# Designing a minibinder for Mu-like prophage protein gp36

The target is Mu-like prophage protein gp36 from Thermodesulfobacteriota.

Target sequence: MAYCTIDDIRNQLDESKLIQLTDDEGTGTVNAARVERAIEDAGEEIDTHVGARYAVPLDPVPPMLRKAAVDIAVYNLYGRRENVPEMRVERYRNALRFLEQVSGGRLSLGRRDPEGNPPESDAPCMSGENPRRAFTRNTLTGF

Starting binder: PSDKEITDEAMDLVGAIQPLSEEEKIERWKEFAREMKRRYSNRYVKIAFKDMLMVLQYLPGQEELIKLIEEKLKELEEADQ

The predicted pose of the binder on its target:
Amino acid sequence: MAYCTIDDIRNQLDESKLIQLTDDEGTGTVNAARVERAIEDAGEEIDTHVGARYAVPLDPVPPMLRKAAVDIAVYNLYGRRENVPEMRVERYRNALRFLEQVSGGRLSLGRRDPEGNPPESDAPCMSGENPRRAFTRNTLTGF
Amino acid sequence: PSDKEITDEAMDLVGAIQPLSEEEKIERWKEFAREMKRRYSNRYVKIAFKDMLMVLQYLPGQEELIKLIEEKLKELEEADQ
């Protein structure tokens, strides 16, 4: 379950950086298998988030998941080396926040969730709060 | 208000405008921006706009809206000098 391709990764990282992040053996080339593993791991993480509302794996791949998959996969590639640049950490965190909006129902992937629920979701206020206090979720007035 | 509550308001808008045309998204964001500025300090308005931009980058076809939000955010940052 890949939500992006190795070419998508190449659009984010130049060849020398990809070699630096993947070439543990010193061949002087990109280790494509390690890039594909990072992509697959990103897809598994995405499925963990969106699987709460959608039947995974998603086919066809929703376009909005491609950027999230790239950001997560690049973060995974840097994480192999321990020194993840702050910008890449921030992009990873943003990808996770985006996926939370999808799993929470505020954002739609362009298809209904498996339960047929409207996009309005339970708020992350998972404390078991009285529903009466959550009225802002039942109308468009919260926009 | 907490930063999370501001983020939630921004995310509710992003979700609500998702099916709309780009022209309608821009109009709804302008209404949202006006209401946010009426209710909250510039600090909170900037949080809302930054959080909108963070999510909008993942959505296809949002370039004009993103550019307008970025321009308004820059104006707010300059006003807080």
């Amino acid at each position: 379950m890949a939500y992006c391709t190795i070419d998508d990764i190449r659009n984010q990282l130049d060849e020398s950086k990809l070699i630096q992040l993947t070439d543990d053996e010193g061949t002087g080339t990109v280790n494509a298998a390690r890039v594909e593993r990072a992509i697959e791991d990103a897809g598994e993480e995405i499925d963990t988030h969106v699987g709460a509302r959608y039947a995974v794996p998603l086919d066809p791949v929703p376009p909005m998941l491609r950027k999230a998959a790239v950001d997560i996969a690049v973060y995974n590639l840097y994480g192999r080396r321990e020194n993840v640049p702050e910008m890449r950490v921030e992009r990873y965190r943003n990808a996770l926040r985006f996926l939370e909006q999808v799993s929470g129902g505020r954002l739609s992937l362009g298809r209904r969730d498996p339960e047929g629920n409207p996009p309005e979701s339970d708020a992350p206020c998972m404390s078991g709060e009285n529903p009466r206090r959550a009225f802002t979720r039942n109308t468009l007035t919260g926009f | 208000p907490s930063d999370k509550e501001i983020t939630d308001e921004a995310m509710d808008l992003v979700g609500a405008i998702q099916p709309l045309s780009e022209e309608e998204k821009i109009e709804r964001w302008k209404e949202f921006a006006r209401e946010m500025k009426r209710r909250y300090s510039n600090r909170y308005v900037k949080i809302a706009f930054k959080d909108m931009l963070m999510v909008l980058q993942y959505l296809p076809g949002q370039e004009e809206l993103i550019k307008l939000i970025e321009e308004k955010l820059k104006e707010l940052e300059e006003a807080d000098q």

Nothing here is measured in a lab: every structure and every effect on binding is a computer prediction.

## L13P and Y58R

Problem: Before L13P and Y58R go on the order sheet, are they predicted to hurt binding?

Solution: Yes, predicted binding suffers badly, and the starting binder remains the current lead. Binder Tyr58, in helix 3, lies against target Lys67, Ala68, Asn94, Ala95 and Phe98, and hydrogen-bonds to Asp71 and the Ala95 backbone. Arginine probably cannot replace that ring, while proline may distort helix 1, where binder Leu13 touches target Phe143. The candidate has no reliable placement, so either could be responsible.

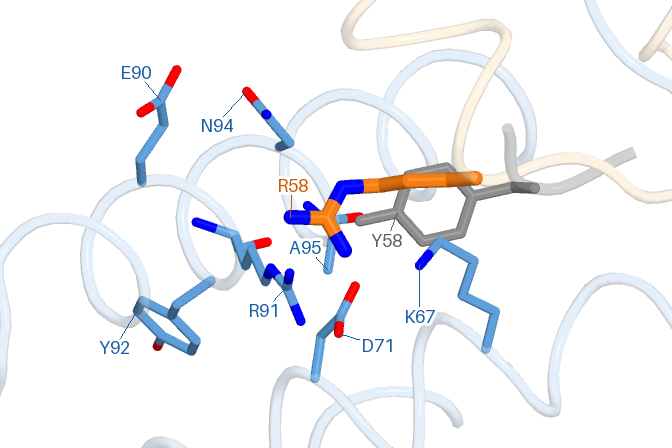
Y58R on the earlier pose near target Lys67, Asp71 and Ala95, with the old side chain gray, the new one orange and target residues blue. Each close-up shows one of several predicted models, with close polar atoms joined by dashes; the description keeps to bonds found in a majority of the models.

## D12N and L59E

Problem: Is the D12N and L59E candidate predicted to bind more strongly?

Solution: No, it appears to bind far more weakly and finds no convincing position. Asparagine lacks the charge that binder Asp12, in helix 1, uses to pair with target Arg106. Glutamate puts a charge where the binder's loop residue Leu59 meets greasy target Met64. Both are plausible costs.

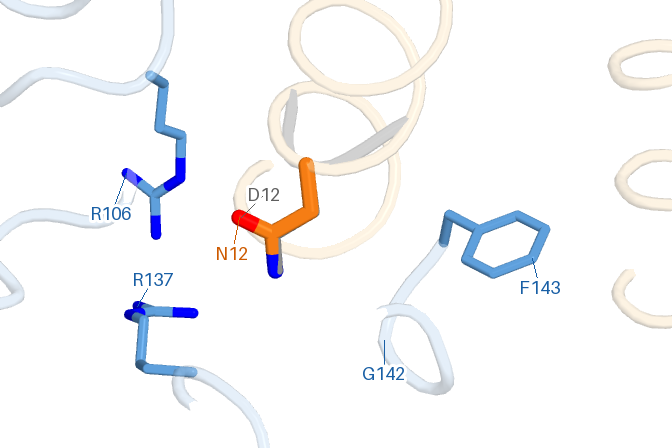
D12N overlaid on the earlier pose, near target Arg106 and Phe143.

## A16V and Y58D

Problem: What's the verdict on A16V with Y58D?

Solution: Unfavorable, with much weaker predicted binding and no dependable pose. Binder Ala16, in helix 1, only grazes target Phe143. Replacing binder Tyr58 looks more disruptive, since aspartate removes the ring and brings negative charge toward target Asp71, though valine may contribute.

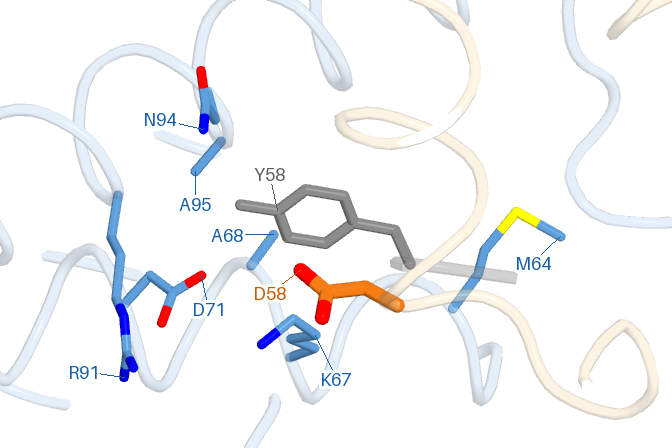
Y58D overlaid on the earlier pose, near target Lys67, Asp71 and Asn94.

## L13D and Q57Y

Problem: Verdict on L13D with Q57Y?

Solution: Strongly detrimental to predicted binding, leaving the placement uncertain. Aspartate is a poor substitute for binder Leu13 against the ring of target Phe143. In helix 3, binder Gln57 touches and hydrogen-bonds to target Lys67, an arrangement that bulkier tyrosine may not reproduce.

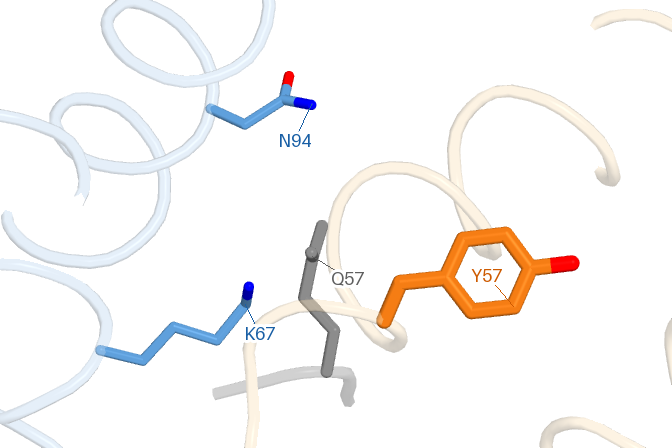
Q57Y overlaid on the earlier pose, beside target Lys67 and Asn94.

## T7D

Problem: How would predicted binding shift if the binder took on T7D?

Solution: It would likely weaken. Binder Thr7, in helix 1, has no stable contact, whereas aspartate forms a salt bridge with target Arg97. However, the binder moves: its Val55 and Leu59 reach target Phe98, but its Gln18 loses a hydrogen bond to the target Ser108 backbone and its Met54 leaves Arg97. The new bridge apparently does not pay for the rearrangement.

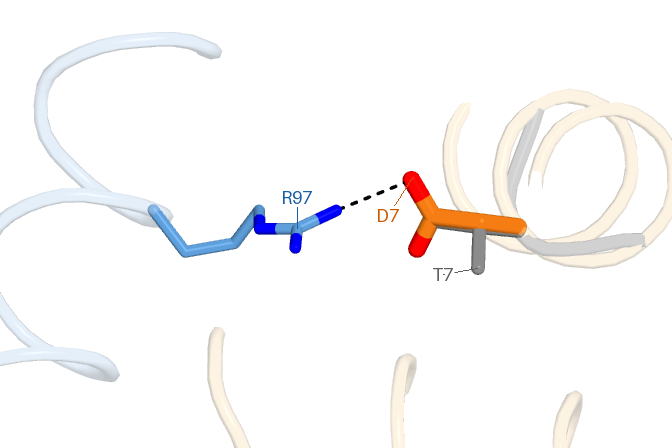
T7D beside target Arg97, with the old binder overlaid on the new pose.

## V55T and L59R

Problem: Claim: the V55T and L59R candidate and the current lead are predicted to bind about equally. True or false?

Solution: False; the candidate is expected to bind far worse, with no trustworthy pose. Binder Val55, in helix 3, brushes target Phe98 and Leu107, and binder Leu59 rests on target Met64. Both substitutions add polarity to this oily patch, and position 59 has now fared badly with either charge, though never alone.

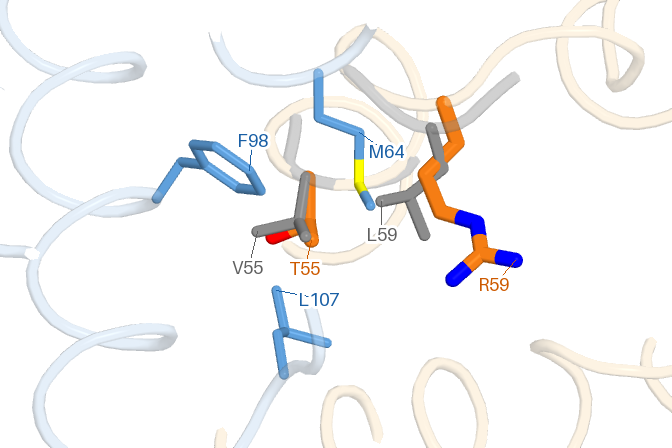
L59R and V55T with target Met64, Phe98 and Leu107.

## E9D and L13D

Problem: Before ordering E9D with L13D, should we expect binding to suffer?

Solution: Yes, severely, and the predicted placement is again unreliable. Binder Glu9, in helix 1, has no lasting target contact, while aspartate at 13 again replaces the leucine that meets target Phe143. That loss may matter, but two aspartates could also destabilize the helix.

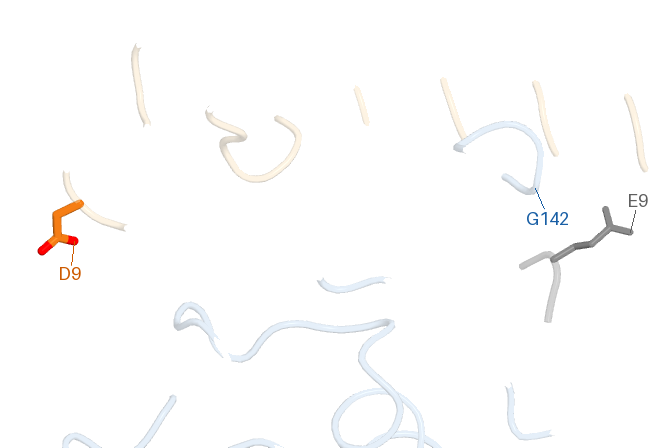
E9D overlaid on the earlier pose, near target Gly142.

## Q18D and F32L

Problem: Is the Q18D and F32L candidate predicted to bind more strongly?

Solution: No, it appears much weaker and has no settled position. Binder Gln18, in helix 1, lies against target Leu107 and Ser108 and hydrogen-bonds to the latter's backbone, which shorter aspartate may not reach. In helix 2, leucine removes the aromatic ring that binder Phe32 sets against target Phe143.

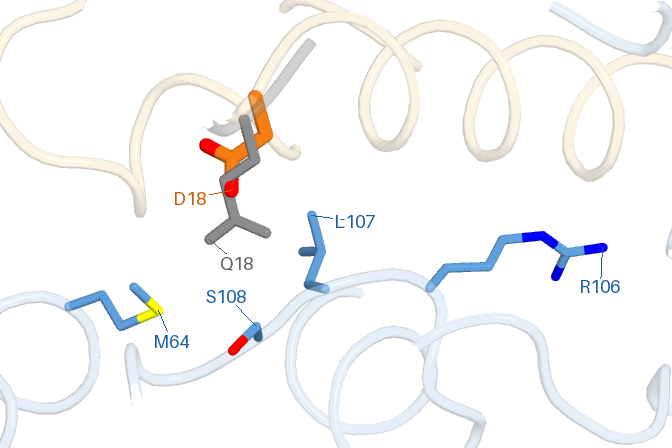
Q18D overlaid on the earlier pose, near target Leu107 and Ser108.

## L13I and Y58L

Problem: What's the verdict on L13I with Y58L?

Solution: Unfavorable, with far weaker predicted binding and no credible pose. Isoleucine keeps binder position 13 hydrophobic, which should suit target Phe143. Leucine at 58 is hydrophobic too, but lacks tyrosine's flat ring and its hydroxyl for target Asp71. Greasiness alone seems insufficient, although neither substitution is isolated.

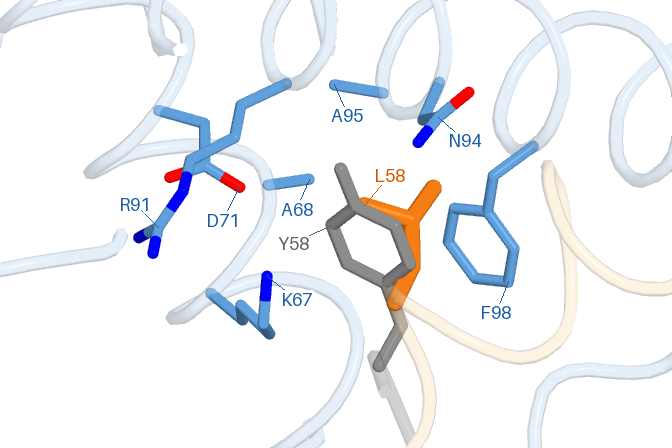
Y58L among target Lys67, Asp71, Ala95 and Phe98.

## M54A and L76A

Problem: Verdict on M54A with L76A?

Solution: Beneficial to predicted binding, so this candidate becomes the current lead. Binder Met54, in helix 3, touches target Asn94 and Arg97; alanine keeps only Asn94. Position 76, in helix 4, has no regular contact before or after.

The binder shifts, settling its Val55 against target Arg97, Phe98 and Gln101, while its Asp8 loses a salt bridge to target Arg106 and its Gln18 loses the bond to target Ser108. A smaller residue at 54 may let helix 3 sit better, but L76A could share the credit.

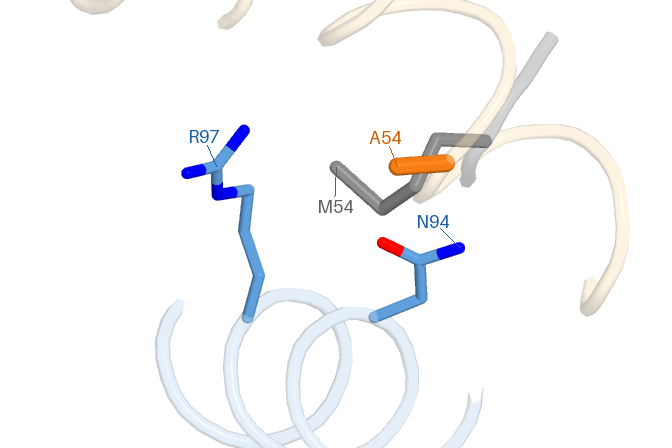
M54A beside target Asn94 and Arg97.

## M11Y and W29F

Problem: How would predicted binding shift with M11Y and W29F?

Solution: It would probably strengthen, and both substitutions join the current lead. In helix 1, binder Tyr11 touches target Gln101 and Arg106 as methionine did, perhaps offering those long polar side chains a broader surface. Position 29, in helix 2, makes no consistent contact either way.

The pose changes, restoring binder Asp8's bridge to target Arg106 and binder Gln18's bond to target Ser108. Binder Asp51 loses a salt bridge to target Arg97, and binder Val55 leaves target Arg97 and Gln101. The gain belongs to the pair.

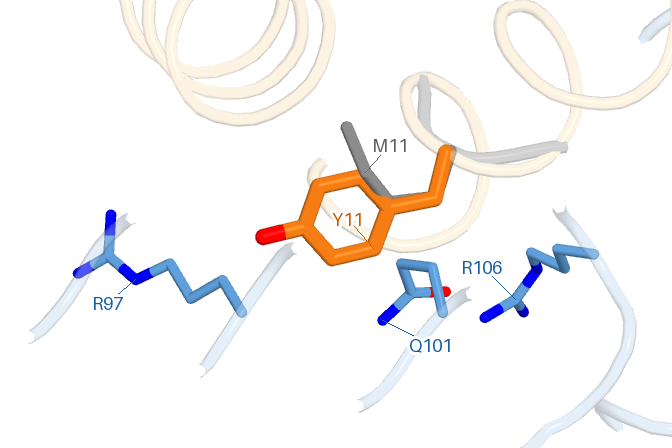
M11Y near target Gln101 and Arg106, with the old binder overlaid on the new pose.

## E35D and V55A

Problem: Claim: the E35D and V55A candidate and the current lead are predicted to bind about equally. True or false?

Solution: False; the candidate is expected to bind far worse. Binder Val55 rests on target Phe98, which alanine hardly reaches, while position 35, in helix 2, has no firm contact. As the binder moves, its Tyr11 trades target Arg106 for Leu107 and its Gln57 slips off target Lys67, though its Val14 and Gln18 gain contacts. Lost hydrophobic bulk is a likely cause, but aspartate may also weaken helix 2.

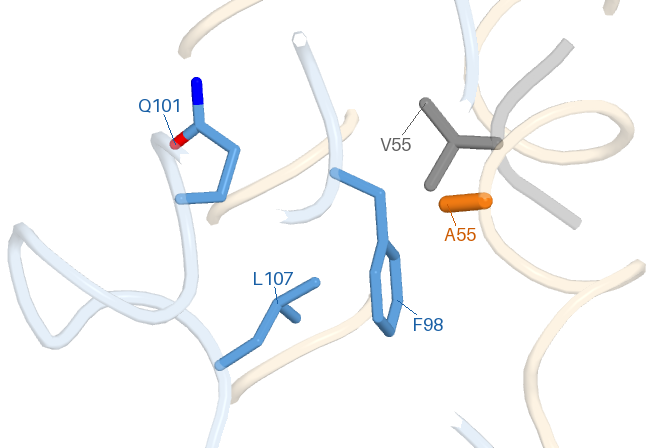
V55A near target Phe98, Gln101 and Leu107.

## K4R

Problem: Before K4R goes on the order sheet, is it predicted to hurt binding?

Solution: Yes, predicted binding suffers. Neither lysine nor arginine at this helix 1 position holds on to the target, yet the pose shifts and binder Gln18 loses its hydrogen bond to target Ser108. The contacts do not explain why so conservative a substitution moves the binder.

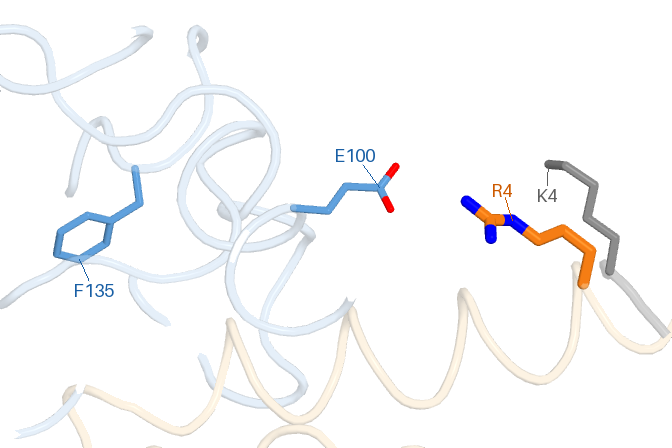
K4R with target Glu100 and Phe135.

## D51S

Problem: Is the D51S candidate predicted to bind more strongly?

Solution: Yes, it appears to, and it becomes the current lead. Binder Asp51, in helix 3, by now only skims target Arg97, and serine makes no persistent contact. The binder shifts and its Gln57 comes off target Lys67. The contacts leave the gain unexplained, but the charge at 51 seems dispensable.

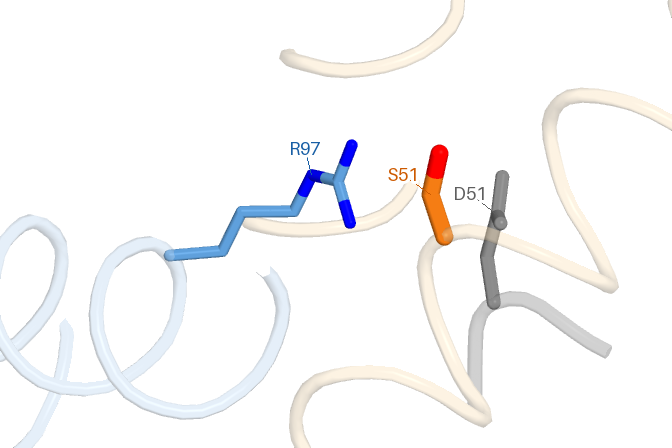
D51S near target Arg97.

## K37A and Q62T

Problem: What's the verdict on K37A with Q62T?

Solution: Favorable: predicted binding improves, and the current lead takes both. Neither binder position, 37 in helix 2 or 62 in a loop, engages the target before or after. Elsewhere, binder Val55, Gln57 and Pro60 gain contacts with target Arg97, Lys67 and Met64, respectively. The effect is presumably indirect, perhaps through helix stability or loop shape.

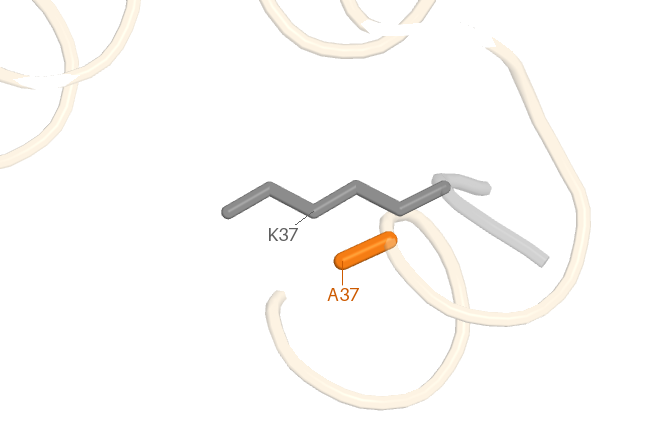
K37A, with no target residue close enough to draw.

## Y11V and V55R

Problem: Verdict on Y11V with V55R?

Solution: Strongly detrimental to predicted binding. Binder Val11 still touches target Gln101 and Arg106, with a smaller side chain. Arginine at 55 reaches target Leu107 and hydrogen-bonds to Gln101, but gives up Phe98 and puts positive charge close to Arg97. Binder Leu59 trades target Leu107 for Phe98, and binder Pro60 leaves target Met64. Repulsion and the lost ring may together outweigh the new contacts.

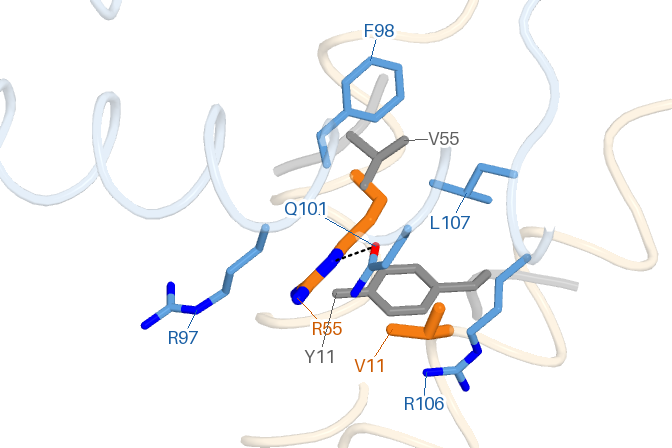
V55R and Y11V among target Arg97, Phe98, Gln101 and Arg106.

## The best design

The best design carries M11Y, W29F, K37A, D51S, M54A, Q62T and L76A. It is predicted to bind far better than the start, with a confidently modelled interface.

Final binder: PSDKEITDEAYDLVGAIQPLSEEEKIERFKEFAREMARRYSNRYVKIAFKSMLAVLQYLPGTEELIKLIEEKLKEAEEADQ

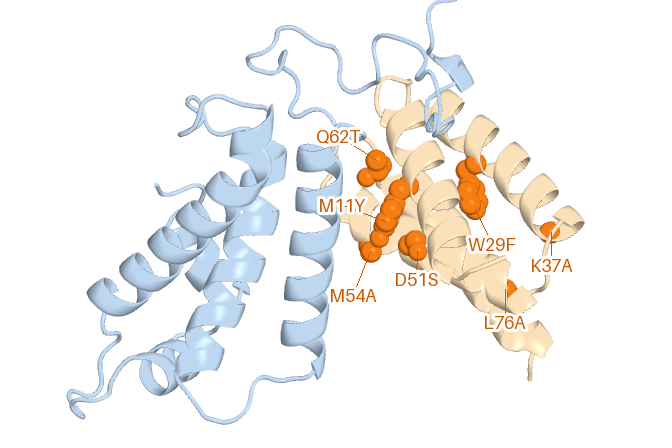
The final complex, with the target pale blue, the binder pale orange and side chains that differ from the start as orange spheres.

## What this target wants

The predictions favor tyrosine at binder position 58, nestled among target Lys67, Ala68, Asn94, Ala95 and Phe98 and hydrogen-bonded to Asp71 and the Arg91 and Ala95 backbones. Around it, they favor nonpolar binder residues: Ala54 against target Asn94, Val55 against Arg97 and Phe98, Leu59 against Met64 and Leu107, and Pro60 against Met64. Binder Gln57 leans on target Lys67, and position 51 does better with serine than aspartate.

On helix 1, they favor Asp8 and Asp12 paired with target Arg106, an aromatic Tyr11 against target Gln101 and Arg106, and Gln18 reaching the target Ser108 backbone.

The predictions disfavor replacing binder Tyr58 or Leu13, charging position 59, and shrinking or adding polarity to Val55, though all of that evidence comes from paired substitutions. T7D and K4R each lower predicted binding alone, so neither an extra salt bridge nor a conservative swap is automatically safe.